Tuning a minibinder against UreE

The target is the urease accessory protein UreE from Paenibacillus, or possibly one domain of it. The site spans helices, strands and loops, mixing charged side chains with hydrophobic ones.

Target sequence: MIIEQIVTNIESLDKEEISKRHIEKVYLESADLVKRIQRVKTDHGNEIGIRLKDQRDLIAGDILFMDDKNIIMIDVLSDDLIVISPRSLKEMGTIAHQLGNRHLPAQFEDEEMLVQYDYLVEELLKQLEIPFKREERKVKKAFRHIGHSHG

Starting binder, 90 residues: NSSSSLSEEEERQLERETRRYLRRLFRQARFMTREEARQAFYDRIYMLFEFVMRRARSGEAFERQRRFARRLRRRMRREFRRFFRRYFRQ

In silico complex, binder last:
């Protein structure tokens, strides 16, 4: 089976549409979400070729295949994260600026800043006295490095 | 104001975390431009040196930390150059 286009995302389906179908999963590390061309196996042992024509990353919950009875979707393995919980816009601005100057990949959810665990980042946060915790969490998107050139 | 040098445990942790960082960088570097990958590598080196050199500001502790940081930087550079030969022209 070769997948050239994502059908939709699981978050776009109603609970009824989901509940009437069996969910078969492709587990990916978050770092592999950037691979538009790759061979993967489902949790049922089925082999799938992904060859996306669109220039986009895979996202957690992306549906590779859907029929009346079955869904095959992307599920992302947990990352070891630092979850940064700044107490103000000033604190968020401070840490986002500092990590951005170092081109560290980050994601933002609500009032949290997410980065992959890094001992030096943890020590910087302790020095700045900005609240954080270390936890395993599934992210929806890959952590992409930020470059100087805009592409 | 801390004046203590890095412990053996802290040095081992920095080595482990540096290897983890390099693995993450190398997994994504083929999807980056050459300059982006190089910049990320240099930013990590600077962050490492900043952290290490803050621990002790003078004396024997300072010199030991400098030697440790230089050894780790040499290892990082060797691994980075080896990776570059495989995925980029130098």
């Amino acid at each position: 089976m070769i997948i050239e286009q994502i059908v939709t995302n699981i978050e776009s389906l109603d609970k009824e549409e989901i509940s009437k179908r069996h969910i078969e999963k492709v587990y990916l590390e978050s770092a592999d979400l950037v691979k538009r061309i790759q061979r993967v196996k489902t949790d049922h042992g089925n082999e799938i070729g992904i060859r996306l024509k669109d220039q986009r990353d895979l996202i957690a919950g992306d549906i590779l295949f859907m029929d009346d009875k079955n869904i095959i979707m992307i599920d992302v393995l947990s990352d070891d994260l630092i979850v940064i919980s700044p107490r103000s816009l000033k604190e968020m601005g401070t840490i986002a600026h500092q990590l951005g100057n170092r081109h560290l990949p980050a994601q933002f959810e609500d009032e949290e800043m997410l980065v992959q665990y890094d001992y030096l980042v943890e020590e910087l946060l302790k020095q700045l006295e900005i609240p954080f915790k270390r936890e395993e969490r599934k992210v929806k998107k890959a952590f992409r490095h930020i470059g100087h050139s805009h592409g | 104001n801390s004046s203590s040098s890095l412990s053996e445990e802290e040095e081992r942790q920095l080595e482990r975390e540096t290897r983890r960082y390099l693995r993450r960088l190398f997994r994504q570097a083929r999807f980056m431009t050459r300059e982006e990958a190089r910049q990320a590598f240099y930013d990590r080196i600077y962050m490492l040196f900043e952290f290490v050199m803050r621990r002790a500001r003078s004396g024997e502790a300072f010199e030991r930390q400098r030697r440790f940081a230089r050894r780790l930087r040499r290892r990082m550079r060797r691994e980075f150059r080896r990776f570059f030969r495989r995925y980029f022209r130098q």

The binder meets this site mainly through its first two helices. All structures here are computer models, and all effects on binding are predicted from them rather than measured. Each step makes substitutions in the running best binder, initially the starting design.

Step 1. Compared with the running best, does the L14Y and R44K version bind better?

Prediction: No, binding declines. Binder Leu14 originally rests against target Tyr119, while binder Arg44 forms a salt bridge with target Asp118 and lies against Leu120. The variant cannot be placed reliably. Lysine keeps the charge but may miss arginine's broad hydrogen-bonding tip, although the bulkier tyrosine could also be responsible.

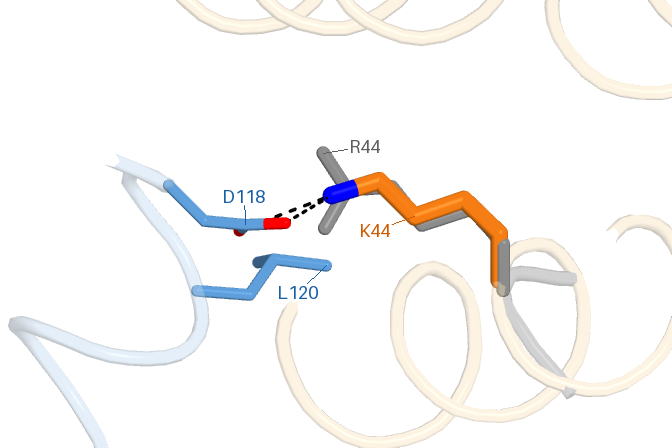
R44K beside target Asp118 and Leu120, with the old side chain gray, the new one orange and target residues blue. Each close-up shows one of several predicted models, with close polar atoms joined by dashes; the description keeps to bonds found in a majority of the models.

Step 2. Could E10P and R24K cost the binder some grip?

Prediction: Yes, the grip loosens. Binder Arg24 starts out hydrogen-bonded to target Gln116 and the Tyr117 backbone, whereas binder Glu10 only grazes target Tyr119. The new arrangement is uncertain. Lysine may not reproduce those bonds, and proline may disturb the first helix.

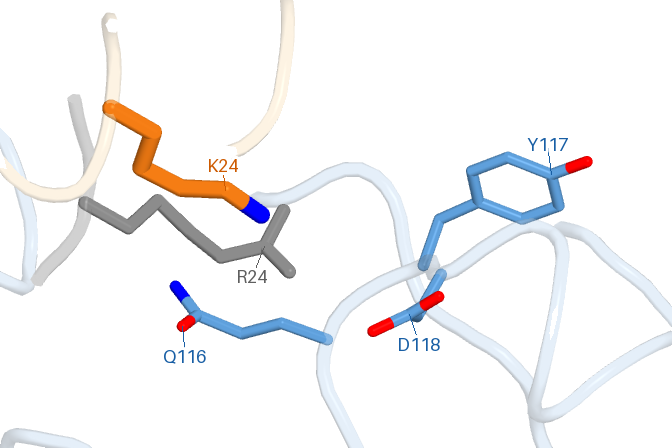
R24K beside target Gln116, Tyr117 and Asp118.

Step 3. Is the L14W, R20Y, R44H and L48M variant an improvement on the running best?

Prediction: No, a large setback. Binder Arg20 and Arg44 supply salt bridges to target Asp80 and Asp118, which tyrosine and a mostly neutral histidine are unlikely to replace. No dependable complex emerges, and the other substitutions, near target Tyr119 and Leu120, may share the blame.

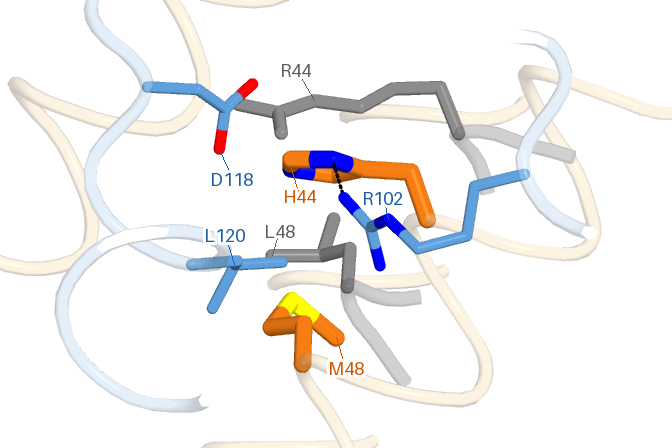
R44H and L48M with target Arg102, Asp118 and Leu120.

Step 4. Is binding impaired by Y21F and R24L?

Prediction: Yes, impaired. Binder Leu24 still leans on target Gln116, but the hydrogen bonds to that residue and the Tyr117 backbone disappear. Binder Phe21 also loses tyrosine's faint contact with target His145. The missing bonds seem the likelier cause.

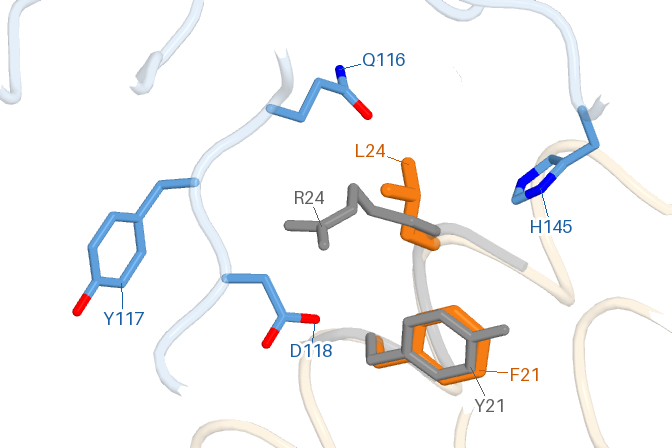
R24L and Y21F with target Gln116, Tyr117, Asp118 and His145.

Step 5. Do L14K, Q39E, A40L and D43E improve binding over the running best?

Prediction: No, binding declines sharply. Beforehand, binder Gln39 and Asp43 contact target His103, and binder Ala40 just reaches target His145. The variant has no trustworthy placement. Larger side chains may crowd this patch, or lysine may suit target Tyr119 less well than leucine does.

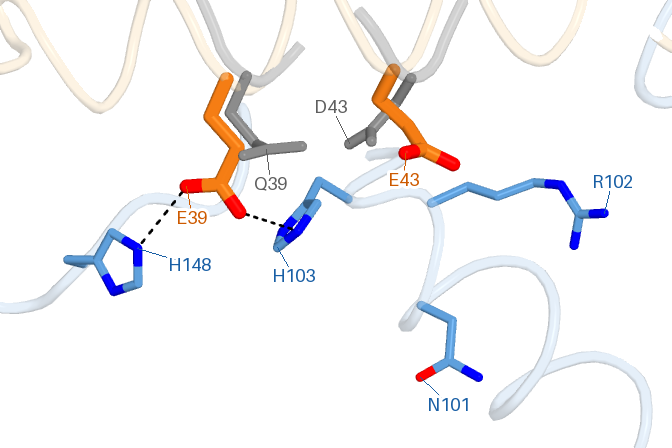
D43E and Q39E near target Asn101, Arg102 and His103.

Step 6. Could Q13D, E17D and Q39T loosen the binder's grip?

Prediction: No, the grip stays about as before. Binder Asp17 gains a hydrogen bond to the target's Tyr119 backbone but sits near the similarly charged Asp118. Binder residues 13 and 39 keep only glancing contacts, and binder Arg24 loses its hydrogen bond to target Gln116. Gains and losses may cancel, and the starting design is retained.

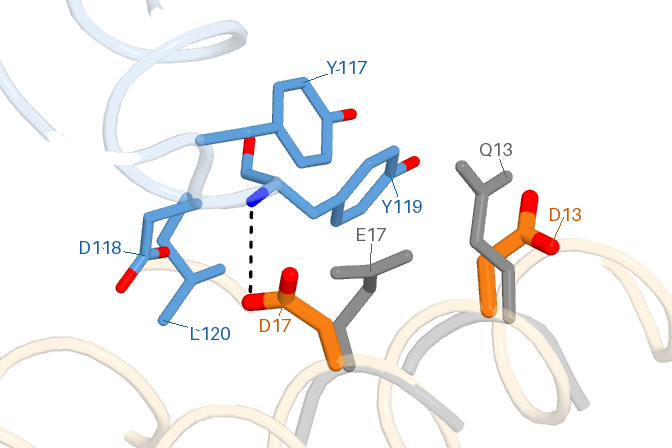
E17D and Q13D near target Asp118 and Tyr119.

Step 7. Does the R27P, R44D, L48M and R54K variant improve on the running best?

Prediction: No, it falls far behind. Binder Arg27 normally pairs with target Glu29 and Asp32. Proline removes that charge and may bend the helix, while binder Asp44 would confront target Asp118 with another acid. Either could explain why no clear binding position emerges.

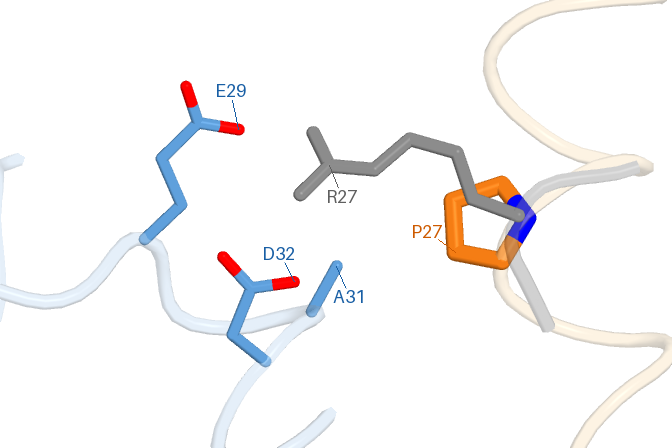
R27P, with the variant overlaid on the earlier design's pose, beside target Glu29, Ala31 and Asp32.

Step 8. Do M32H, L48T, E50D and F51S impair binding?

Prediction: Yes, severely. In the running best, binder Phe51 covers target Tyr119, Leu120 and Glu123, binder Glu50 pairs with target Arg102, and binder Met32 meets target His145. The variant's contacts are unresolved, but serine offers little hydrophobic surface and the shorter aspartate may not reach its partner.

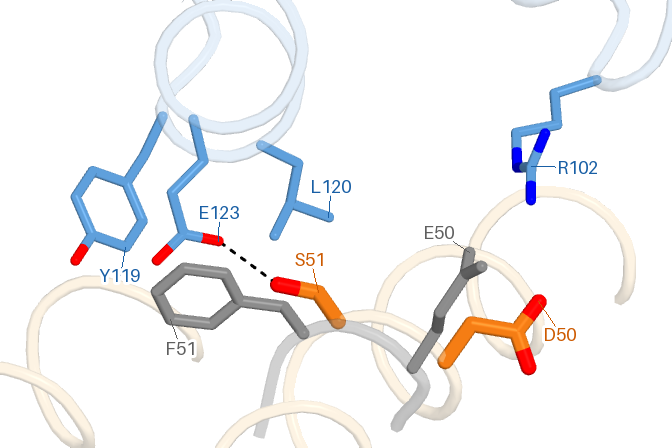
F51S and E50D with target Arg102, Tyr119, Leu120 and Glu123.

Step 9. Does the E17Y and A40S version bind better than the running best?

Prediction: No, binding is on a par. Binder Tyr17 hydrogen-bonds to target Asp118 and lies against Leu120, while binder Ser40, like alanine, only skims target His145. However, binder Arg24 loses contact with target Gln116, and binder Arg44 with target Leu120, perhaps offsetting the gain. Neither substitution is kept.

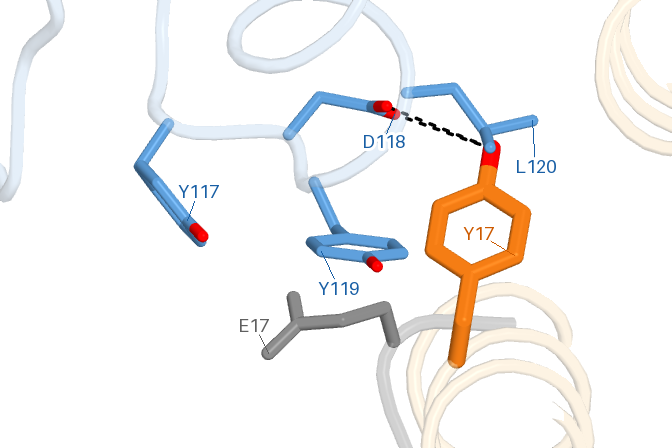
E17Y among target Tyr117, Asp118, Tyr119 and Leu120.

Step 10. Could Q13N, Q39A, M47F and R66A cost the binder some grip?

Prediction: No, the grip tightens. Binder Phe47 sits against target Arg102 and Leu120, where a rigid ring may fit better than flexible methionine, and binder Tyr21 now meets target Leu104. Yet binder residues 13, 39 and 47 all shed some contact, and 66 has no lasting partner, so the contacts explain the gain poorly. All four substitutions carry forward.

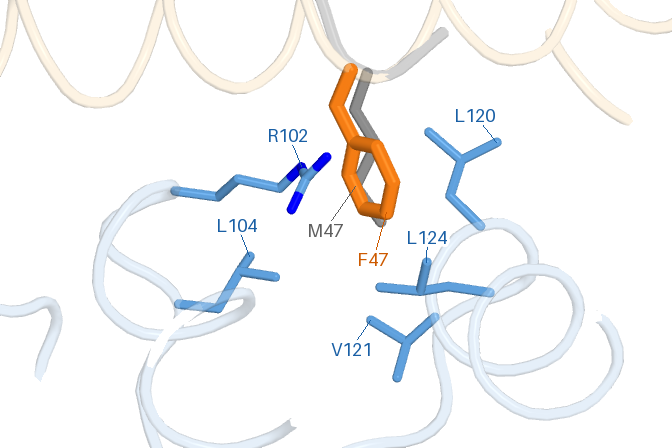
M47F among target Arg102, Leu104, Leu120, Val121 and Leu124.

Step 11. Is the F47M, E50Q and R54I variant an improvement on the new running best?

Prediction: No, a major setback. Glutamine cannot keep binder Glu50's salt bridge to target Arg102, nor can isoleucine keep binder Arg54's hydrogen bond to target Gln127. The placement becomes unreliable. Since the starting design docks with methionine at 47, these polar losses are the stronger suspects.

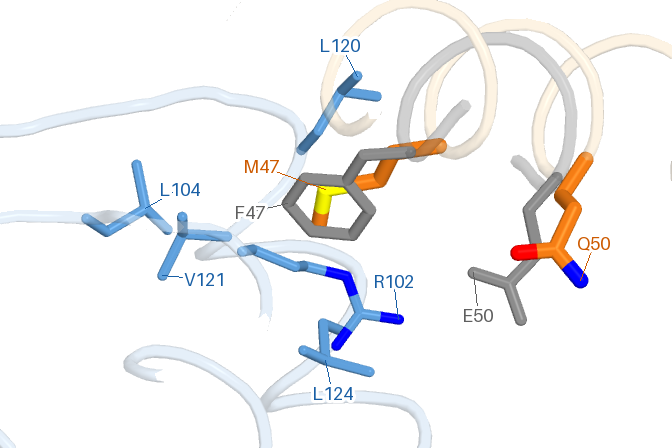
F47M and E50Q near target Arg102, Leu120 and Leu124.

Step 12. Is binding impaired by D43A and R67A?

Prediction: Not at all; it is enhanced. Binder Ala43 gives up aspartate's hydrogen bond to target His103 and nestles against both His103 and Arg102. Burying alanine may cost less than stripping water from an acid. The salt bridge from binder Arg20 to target Asp80, seen at the start, also returns. Binder residue 67 makes no consistent contact, though an indirect effect is possible. Both substitutions are kept.

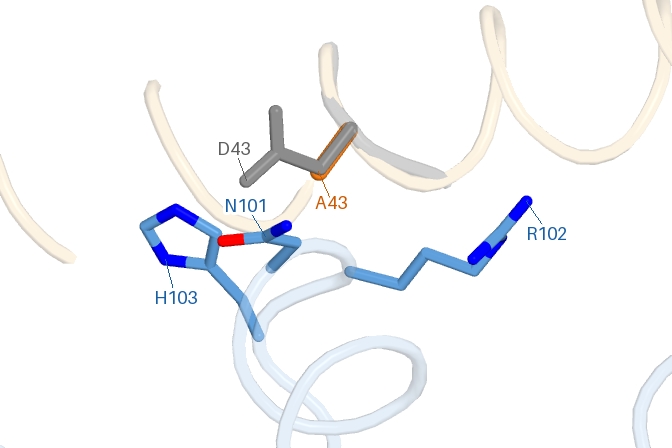
D43A beside target Asn101, Arg102 and His103.

Step 13. Compared with the running best, do E10D and R44E improve binding?

Prediction: No, binding declines steeply. Binder Glu10 is peripheral, but reversing the charge at binder position 44 would turn attraction to target Asp118 into repulsion. No reliable complex results. Every variant replacing Arg44 fares worse, though none changes it alone.

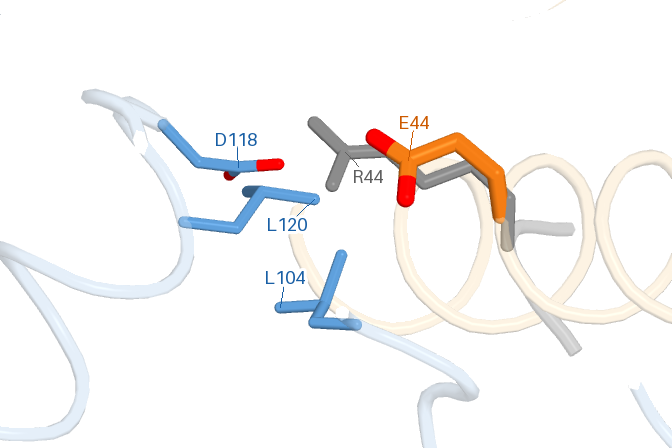
R44E with target Leu104, Asp118 and Leu120.

Step 14. Could Y21F, R24L, Q28M and A43S weaken the grip?

Prediction: Yes, it loosens greatly. Binder Arg24 hydrogen-bonds to the target backbone at Tyr117, and binder Gln28 does so at Phe143 and His145. Leucine and methionine side chains cannot donate such bonds. Unlike in step 4, the binder's position is uncertain, perhaps because both anchors go together.

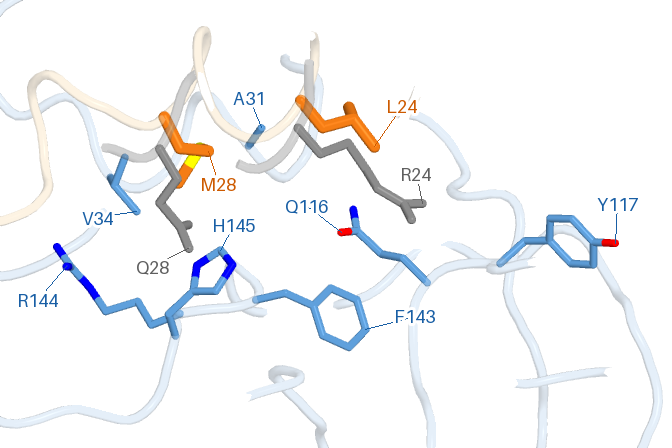
Q28M and R24L near target Gln116, Tyr117, Phe143 and His145.

Step 15. Is the E11K, E17A and Y87H variant an improvement on the running best?

Prediction: Yes, an improvement. Binder Ala17 only brushes target Asp118 and Tyr119, whereas glutamate rested on Tyr119. Binder residues 11 and 87 have no stable target contacts, while binder Arg54 settles against target Gln127. Removing negative charge near target Asp118 may help, but that effect is not isolated. All three substitutions are kept.

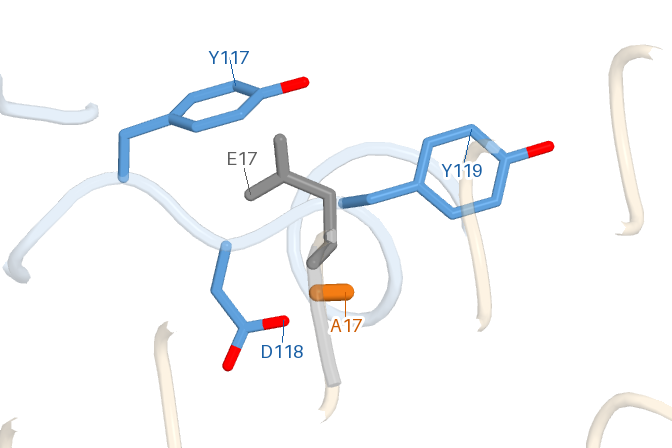
E17A beside target Tyr117, Asp118 and Tyr119.

The overall best design combines steps 10, 12 and 15. Its interface is confidently modelled, and it is predicted to bind far better than the start.

Final sequence: NSSSSLSEEEKRNLERATRRYLRRLFRQARFMTREEARAAFYARIYFLFEFVMRRARSGEAFERQAAFARRLRRRMRREFRRFFRRHFRQ

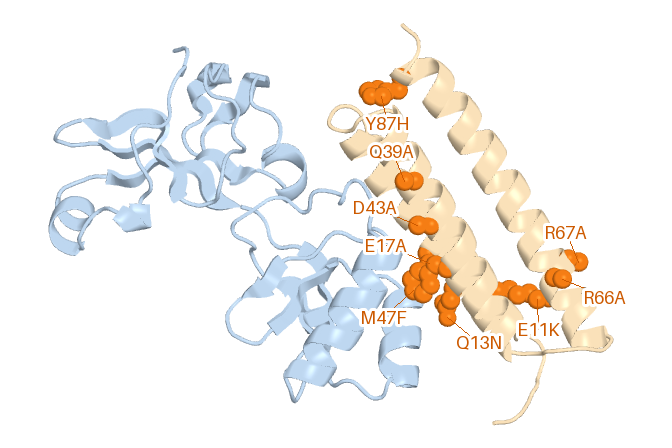
The final complex, with the target pale blue, the binder pale orange and side chains that differ from the start as orange spheres.

The predictions favor binder arginines facing the target's acids: Arg44 at Asp118, Arg20 at Asp80, and Arg27 at Glu29 and Asp32. They also favor keeping binder Arg24 and Gln28 for hydrogen bonds to the target backbone, and binder Glu50 and Arg54 opposite target Arg102 and Gln127. Hydrophobic binder residues Leu14, Phe47 and Phe51 cover the patch around target Tyr119 and Leu120, while alanine appears sufficient at binder positions 17 and 43.

Because the substitutions come in groups, each preference is an inference. Together, the predictions argue against acids at binder position 44, prolines in the first helix, nonpolar replacements for the backbone anchors, and shrinking the hydrophobic face of the second helix.